The DUF4262 domain-containing protein from Alphaproteobacteria posed a problem of mixed chemistry: aromatic and aliphatic side chains lay among carboxylates and exposed backbone, so a partner had to cover nonpolar surface while satisfying the polar groups beside it. The structures and binding effects described here were all computed, and none was measured.

Target sequence: MPHQTPKSMTDELGAWNNGAGIPLETWTECEGNYRLAVGYAALLWPRFEAVGKYILVEGVSKENIEGFENQAGSTPKGVEWVLNHWHLADLHIHDDDNLSADKLLFVGNIVKEMWEAKLQTQFPDRPCTVEFYVPDDPEELWEYQVSFWQTAWDADEQE

Starting binder, a 65-residue miniprotein: FPAVSSWEQVKAMSARDRVNHAAQYYGQELFDAFRDGEMTEYQRKLFDRILRAYGLTEDDVDAAR

Backbone model:
């Protein structure tokens, strides 16, 4: 399902073509570059990993897994949630001027959908829940994040 | 610090527990670099972002030792 272009980009896109505007795809052709295209593709369609009983983002160290497993009260859901979470604002640590709630909502909703599809593709017999956390105060720009965990772990939490 | 499974649970923790949680997730070496005064430019930027995300100050990090 298409997401609406963030309102914060409306004036920029609308100014192109002598005020007739351009679509986001055409804007990307004009403003983007191939190095970022590779980076964004890898972000939207990552290689997730099965590590023991967990499904994790690529490259999580054994030390990190053990560190969270060994906490008192640890659950498999908690281990996956913490190790898989990603704060969206961290994507471009040098670009705070362009960070906004509407861009975070746009990107976060798409990352959630893409990761749901990718996890289903890689692990069709191990269903996952993908969460896009949206803070109650939409201007808490650093709190927007995506994470996921195997849905089976929800039953363990309730026990 | 307590085991958590959601961002809301992290936010409900004390500043001390949030520091310890962040240090475990991002790596104790980053927080040690701050305390030792020997951060690279990349480490400084990442650390400042973590503090913003966790609602923490540098004093909170120092106090959590």
């Amino acid at each position: 399902m298409p997401h609406q272009t963030p309102k914060s980009m409306t004036d920029e896109l609308g100014a192109w073509n002598n005020g007739a505007g351009i679509p986001l795809e055409t804007w990307t052709e004009c403003e983007g570059n191939y190095r970022l295209a590779v980076g964004y593709a890898a972000l939207l369609w990552p290689r997730f990993e099965a590590v023991g009983k967990y499904i994790l983002v690529e490259g999580v160290s054994k030390e990190n897994i053990e560190g969270f497993e060994n906490q008192a009260g640890s659950t498999p859901k908690g281990v996956e949630w913490v190790l898989n979470h990603w704060h969206l604002a961290d994507l471009h640590i040098h670009d705070d001027d362009n960070l906004s709630a509407d861009k975070l909502l746009f990107v976060g909703n798409i990352v959630k959908e893409m990761w749901e599809a990718k996890l289903q593709t890689q692990f069709p017999d191990r269903p996952c829940t993908v969460e896009f956390y949206v803070p109650d105060d939409p201007e808490e720009l650093w709190e927007y994040q995506v994470s996921f965990w195997q849905t089976a772990w929800d039953a363990d939490e309730q026990e | 610090f307590p085991a958590v499974s959601s961002w809301e649970q992290v936010k409900a923790m004390s500043a001390r527990d949030r520091v310890n949680h962040a240090a475990q997730y991002y790596g104790q070496e980053l927080f040690d670099a701050f305390r030792d005064g020997e951060m690279t430019e990349y480490q400084r930027k990442l650390f400042d972002r973590i503090l913003r995300a966790y609602g923490l100050t540098e004093d909170d990090v120092d106090a959590a030792r």

The binder met the site with its N-terminal loop and helices 1, 2 and 4. Each variant was compared with its parent, the best design up to that point.

Together, K11Q, H21N and Q24E were predicted to be strongly unfavorable for binding. In the parent, binder Lys11 formed a salt bridge with target Glu143, binder Gln24 hydrogen-bonded to the backbone of target Gly67, and binder His21 made only glancing contacts. The variant could not be placed reliably, and no single replacement could be blamed.

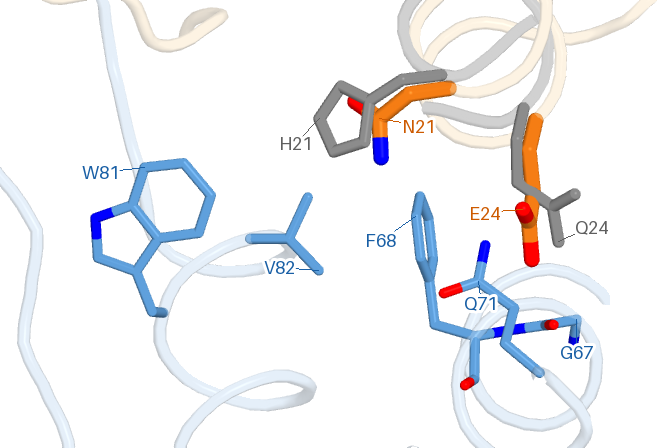
Q24E and H21N laid onto the parent's pose near target Gly67, Phe68 and Trp81, with old side chains gray, new ones orange and target residues blue. These views use one predicted model apiece and draw its polar contacts as dashes; the description keeps to bonds found in a majority of the models.

R49K, set against the parent, gave the predicted advantage to the variant. On helix 4, lysine kept arginine's salt bridge to target Asp96 and its hydrogen bonds to the backbone of Ala89 and His92, while giving up packing against Ala89. The smaller cationic group may have fitted this polar niche better, although contacts also shifted elsewhere. R49K was carried forward.

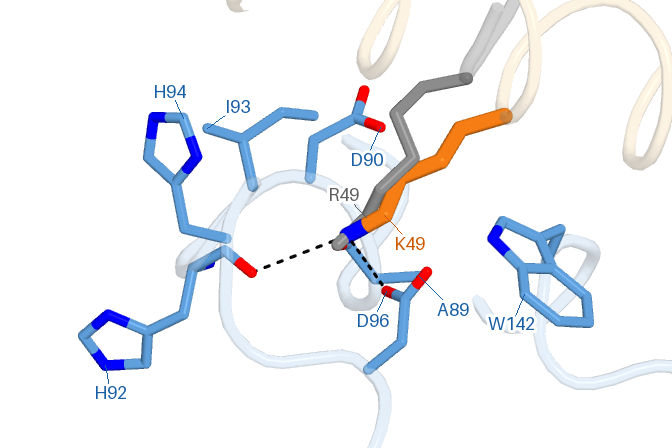
R49K among target Ala89, His92, Ile93 and Asp96.

The computed outcome of S5Y was a large loss of binding. Ser5, in the binder's N-terminal loop, had rested against target Lys77 and hydrogen-bonded to Glu157. No dependable pose emerged for the variant, but an aromatic ring plausibly needed more room than the position offered.

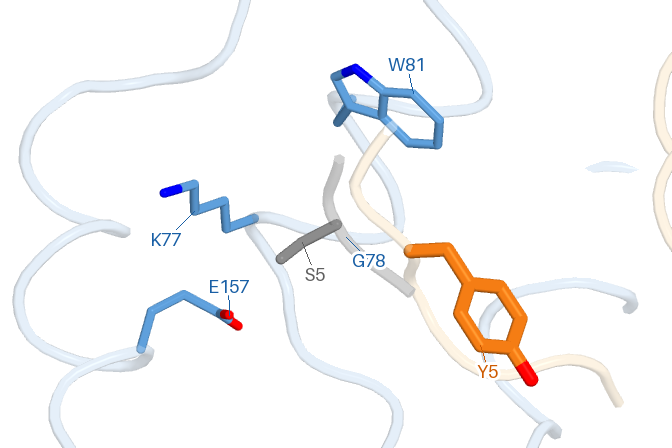
S5Y laid onto the parent's pose near target Lys77, Trp81 and Glu157.

Following S5H, S6F and W7I, predicted affinity decreased sharply. Binder Trp7 had spread across target Trp81, His87, Tyr133, Glu143 and Gln145, a surface that isoleucine could hardly cover. With two neighboring serines also enlarged and the pose uncertain, loss of the indole was only one possible cause.

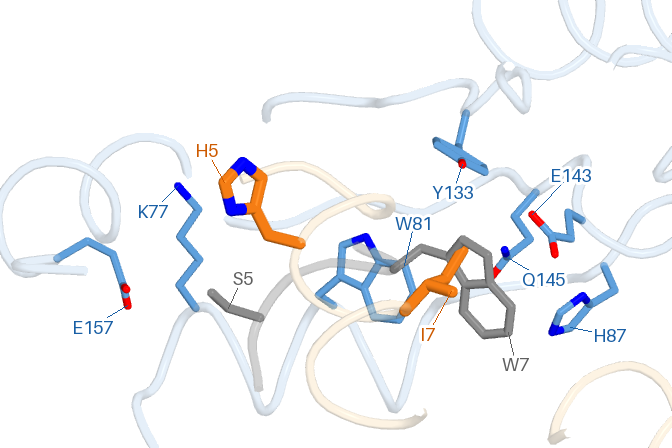
W7I and S5H with target Lys77, Trp81, His87 and Tyr133.

Y25F was modelled as favorable for binding. The ring on helix 2 stayed against target Phe68, Val82, Leu83 and His85. Its hydrogen bond to the His85 backbone went with the hydroxyl, while its own backbone gained one to target Asn64. In this largely nonpolar patch, the hydroxyl may not have repaid the cost of shedding water. Y25F was retained.

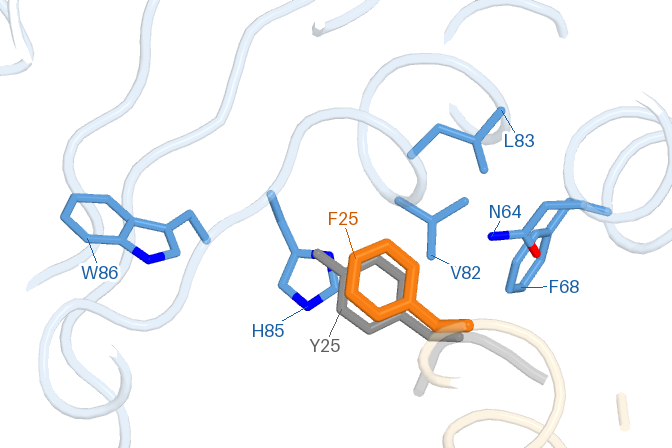
Y25F beside target Asn64, Phe68, Val82, Leu83 and His85.

Between F25L and the parent, the predicted advantage lay with the parent. Leucine still reached target Phe68 and Val82 but lost Leu83 and His85, and hydrogen bonds to target Glu143 and Asp90 lapsed elsewhere. A flat ring apparently spanned the patch better than a smaller, branched chain.

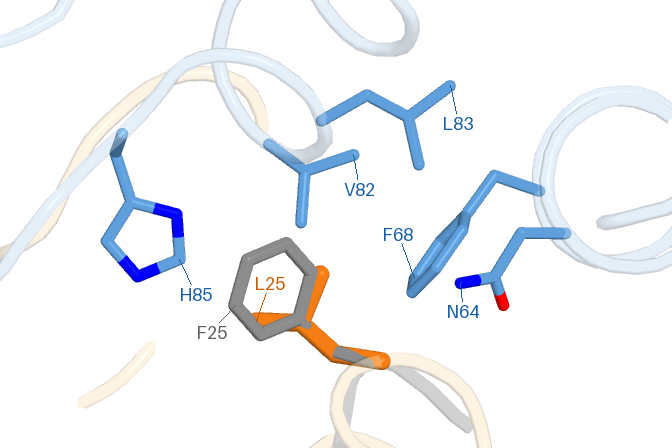
F25L with target Phe68, Val82, Leu83 and His85.

F1N brought no real change in predicted binding. Binder Phe1 had lain against target Phe68 and Gln71, whereas asparagine touched Ala72, and other contacts came and went. The terminal ring seemed dispensable, but the parent was kept.

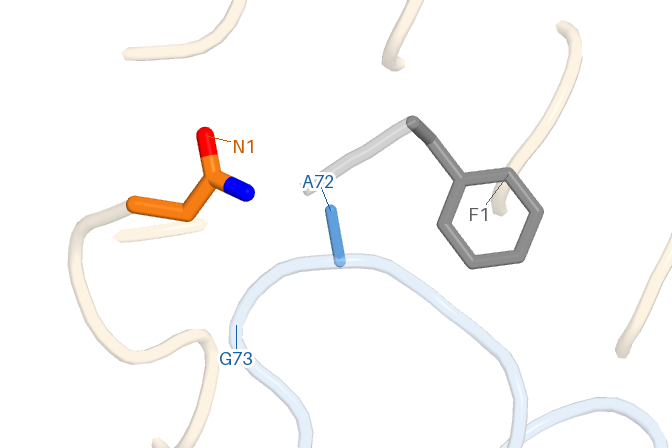
F1N near target Ala72 and Gly73, with the parent laid onto the new pose.

With S5M, S6V and H21L, expected affinity fell steeply. Binder Met5 found no stable partner where serine had grazed the target, Val6 settled against target Trp81, and binder Leu21 kept histidine's contact with target Phe68. These contacts did not explain so large a loss, although enlargement of position 5 was again a suspect.

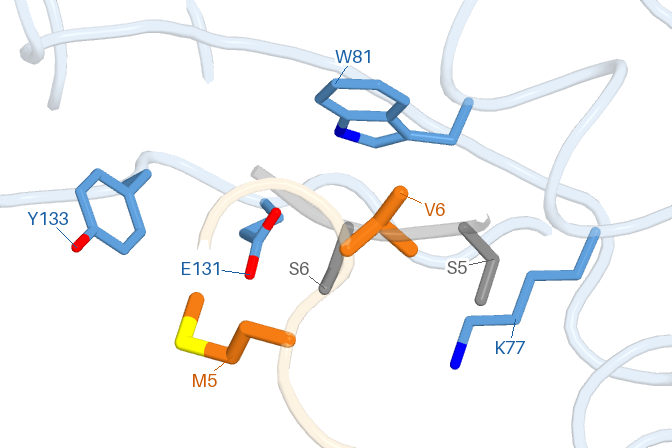
S5M and S6V near target Lys77, Trp81 and Tyr133, with the parent laid onto the new pose.

K11S was computed to be unfavorable for binding. The short, neutral serine lost the salt bridge to target Glu143, and hydrogen bonds from binder Trp7 and Glu8 to target Glu143 and Tyr133 also disappeared. Lysine probably steadied a small polar network along helix 1.

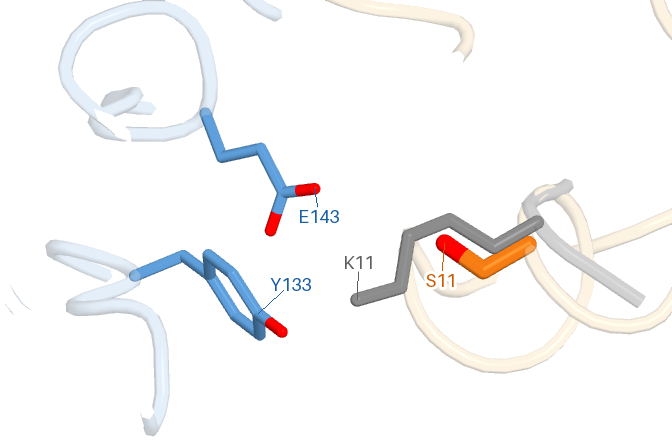
K11S opposite target Tyr133 and Glu143.

R52L tied with the parent in predicted binding and was not adopted. Leucine preserved packing against target Trp142 but gave up the salt bridge to Asp96. That ion pair appeared to add little, perhaps because binder Lys49 already engaged the same carboxylate.

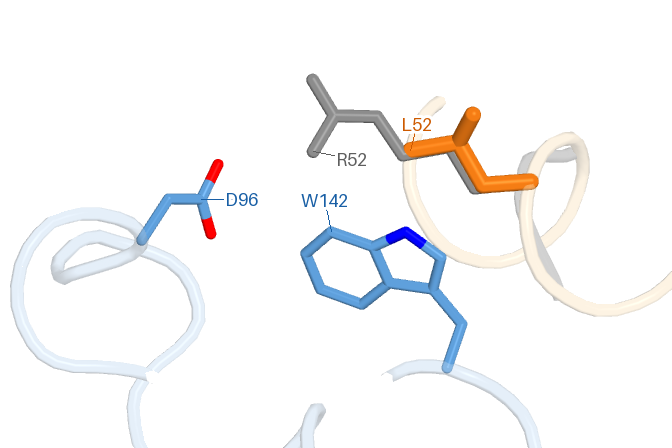
R52L beside target Asp96 and Trp142.

The modelled outcome of Y42L was essentially unchanged binding, and the parent stood. Binder Tyr42 had leaned on target Ile93, which leucine only brushed, suggesting that this aromatic contact was peripheral.

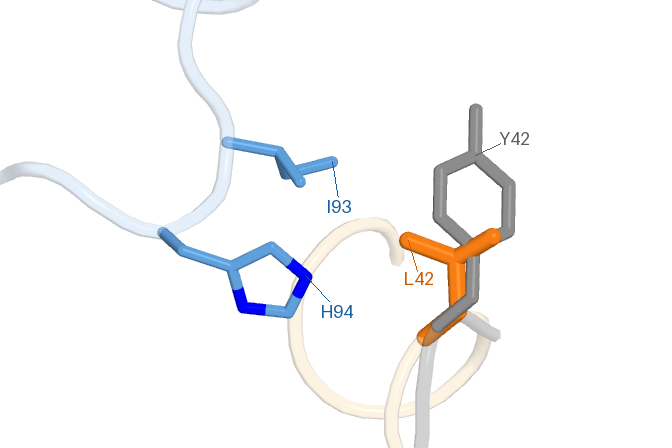
Y42L near target Ile93 and His94.

Following L46R, predicted affinity increased. Leucine on helix 4 had scarcely reached target Ile93, whereas the longer arginine packed against it. A positive charge may also have suited the acidic surroundings, although no new salt bridge appeared. Some polar contacts were lost, including that between binder Arg52 and target Asp96, so the explanation remained partial. This variant became the parent.

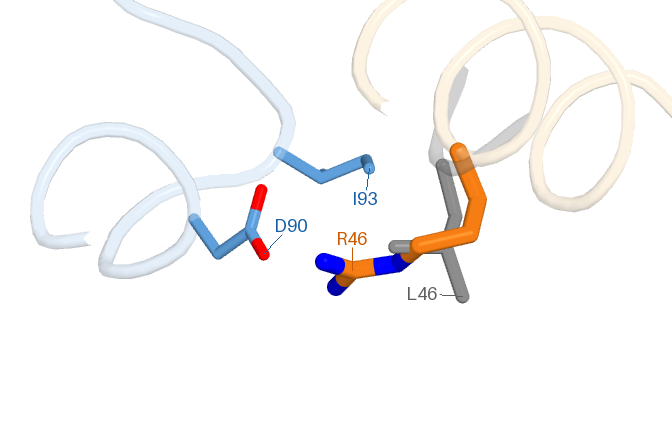
L46R with target Asp90 and Ile93.

E29R was predicted to be unfavorable for binding. Neither side chain at this helix 3 position held a lasting contact with the target, so the interface offered no explanation. The charge reversal might have disturbed the binder itself.

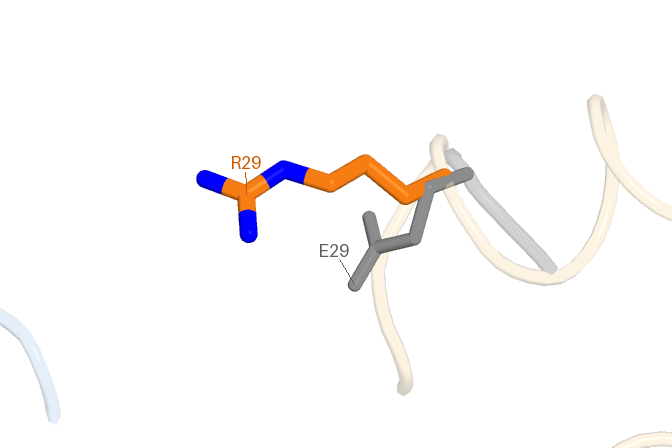
E29R, with no target residue near enough to be drawn.

Against the combination of S5Y, K49V and A53R, the parent held a large computed advantage. Valine could not reproduce the salt bridge and side-chain hydrogen bonds of binder Lys49, and arginine added bulk where binder Ala53 had just touched target His87, Trp142 and Glu143. However, the variant had no trustworthy pose, and S5Y alone had already been very costly.

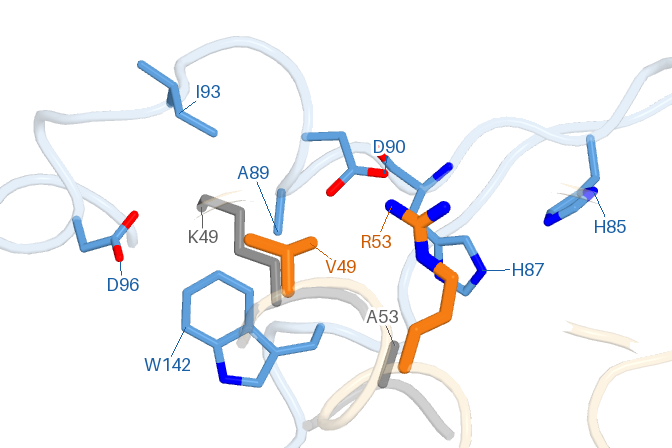
K49V and A53R laid onto the parent's pose near target His87, Ala89, Asp96 and Trp142.

The joint outcome of F1G, M13L and R35Y was a predicted gain in binding. Glycine gave up most of the terminal packing against target Phe68 and Gln71, while binder positions 13 and 35 had no persistent target contact before or after. Binder Gln24 exchanged its hydrogen bond to target Asn64 for bonds to Gln71 and the Gly67 backbone. That rearrangement may have helped, but no replacement could be credited alone. All three were carried forward.

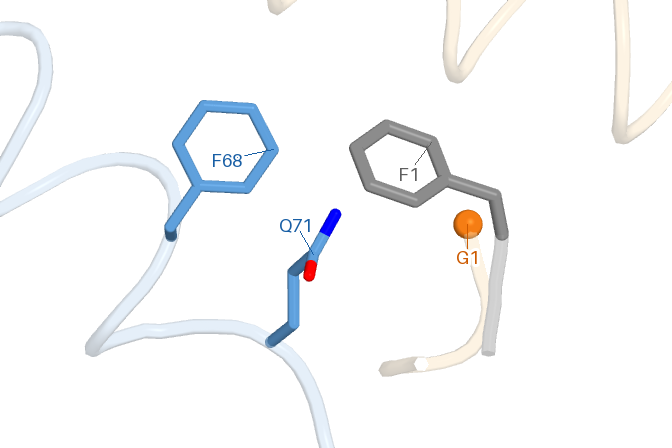
F1G beside target Phe68 and Gln71.

After A3G, Q28P and R46F, modelled affinity decreased. Binder position 3 traded packing against target Gly73 and Ser74 for a backbone hydrogen bond with Ala72. Binder Phe46 lay against target Asp90, a poor partner for a nonpolar ring, instead of Ile93. Binder position 28 stayed out of contact, but proline could have altered helix 3. These effects could not be separated.

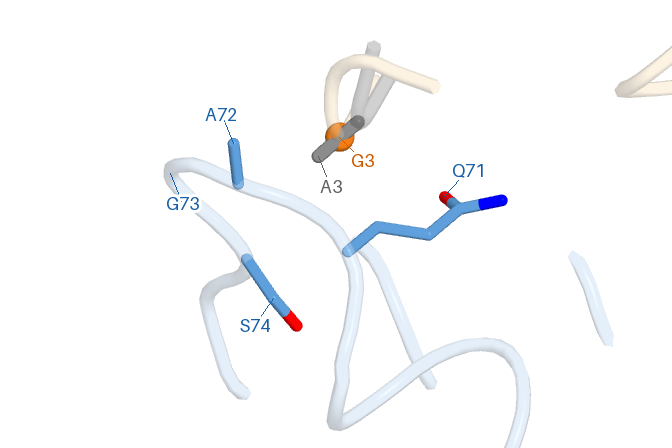
A3G along target Gln71, Ala72, Gly73 and Ser74.

F25L, repeated in the newer parent, was unfavorable for predicted binding. This time leucine kept target His85 as well as Phe68 and Val82, but again lost Leu83. The recurrence supported the inference that the patch needed the reach of a ring.

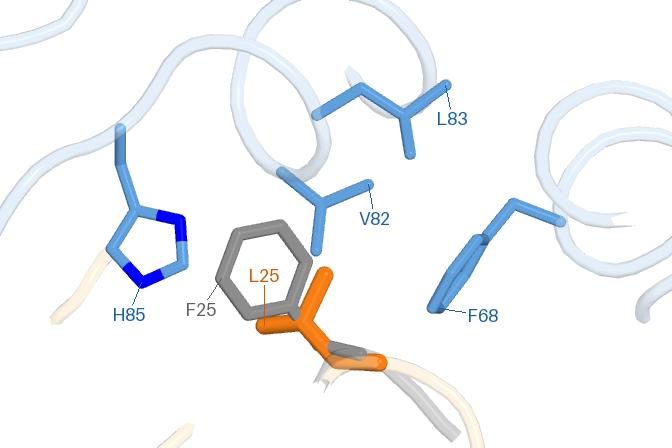
F25L against target Phe68, Val82, Leu83 and His85.

The best design combined F1G, M13L, Y25F, R35Y, L46R and R49K. It was predicted to bind far better than the starting binder, and its interface was modelled with confidence.

Final sequence: GPAVSSWEQVKALSARDRVNHAAQFYGQELFDAFYDGEMTEYQRKRFDKILRAYGLTEDDVDAAR

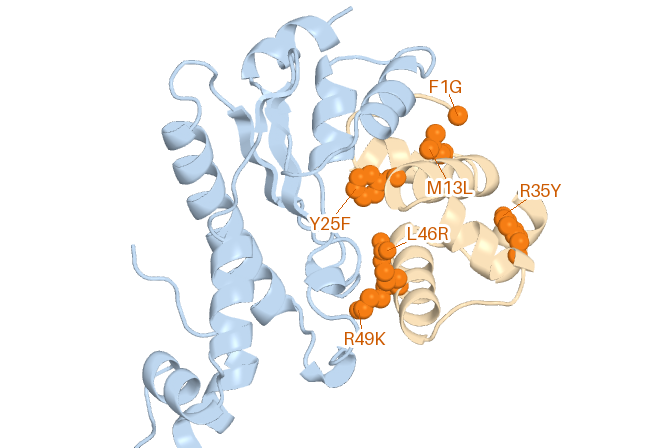
The final complex, with the target pale blue, the binder pale orange and side chains that differ from the start as orange spheres.

Overall, the predictions favored aromatic packing flanked by long cationic side chains. At binder position 25, phenylalanine suited the target patch of Phe68, Val82, Leu83 and His85 better than tyrosine or leucine. Helix 1 offered Trp7, a broad contact that was never varied alone, and called for Lys11 opposite target Glu143. Helix 4 did best with Lys49 addressing target Asp96 and nearby backbone, and with Arg46 reaching target Ile93. Binder positions 1, 42 and 52 tolerated the replacements tried. The predictions argued against bulk at position 5, shortening Lys11 to serine, removing the ring at position 25 and reversing the charge of Glu29.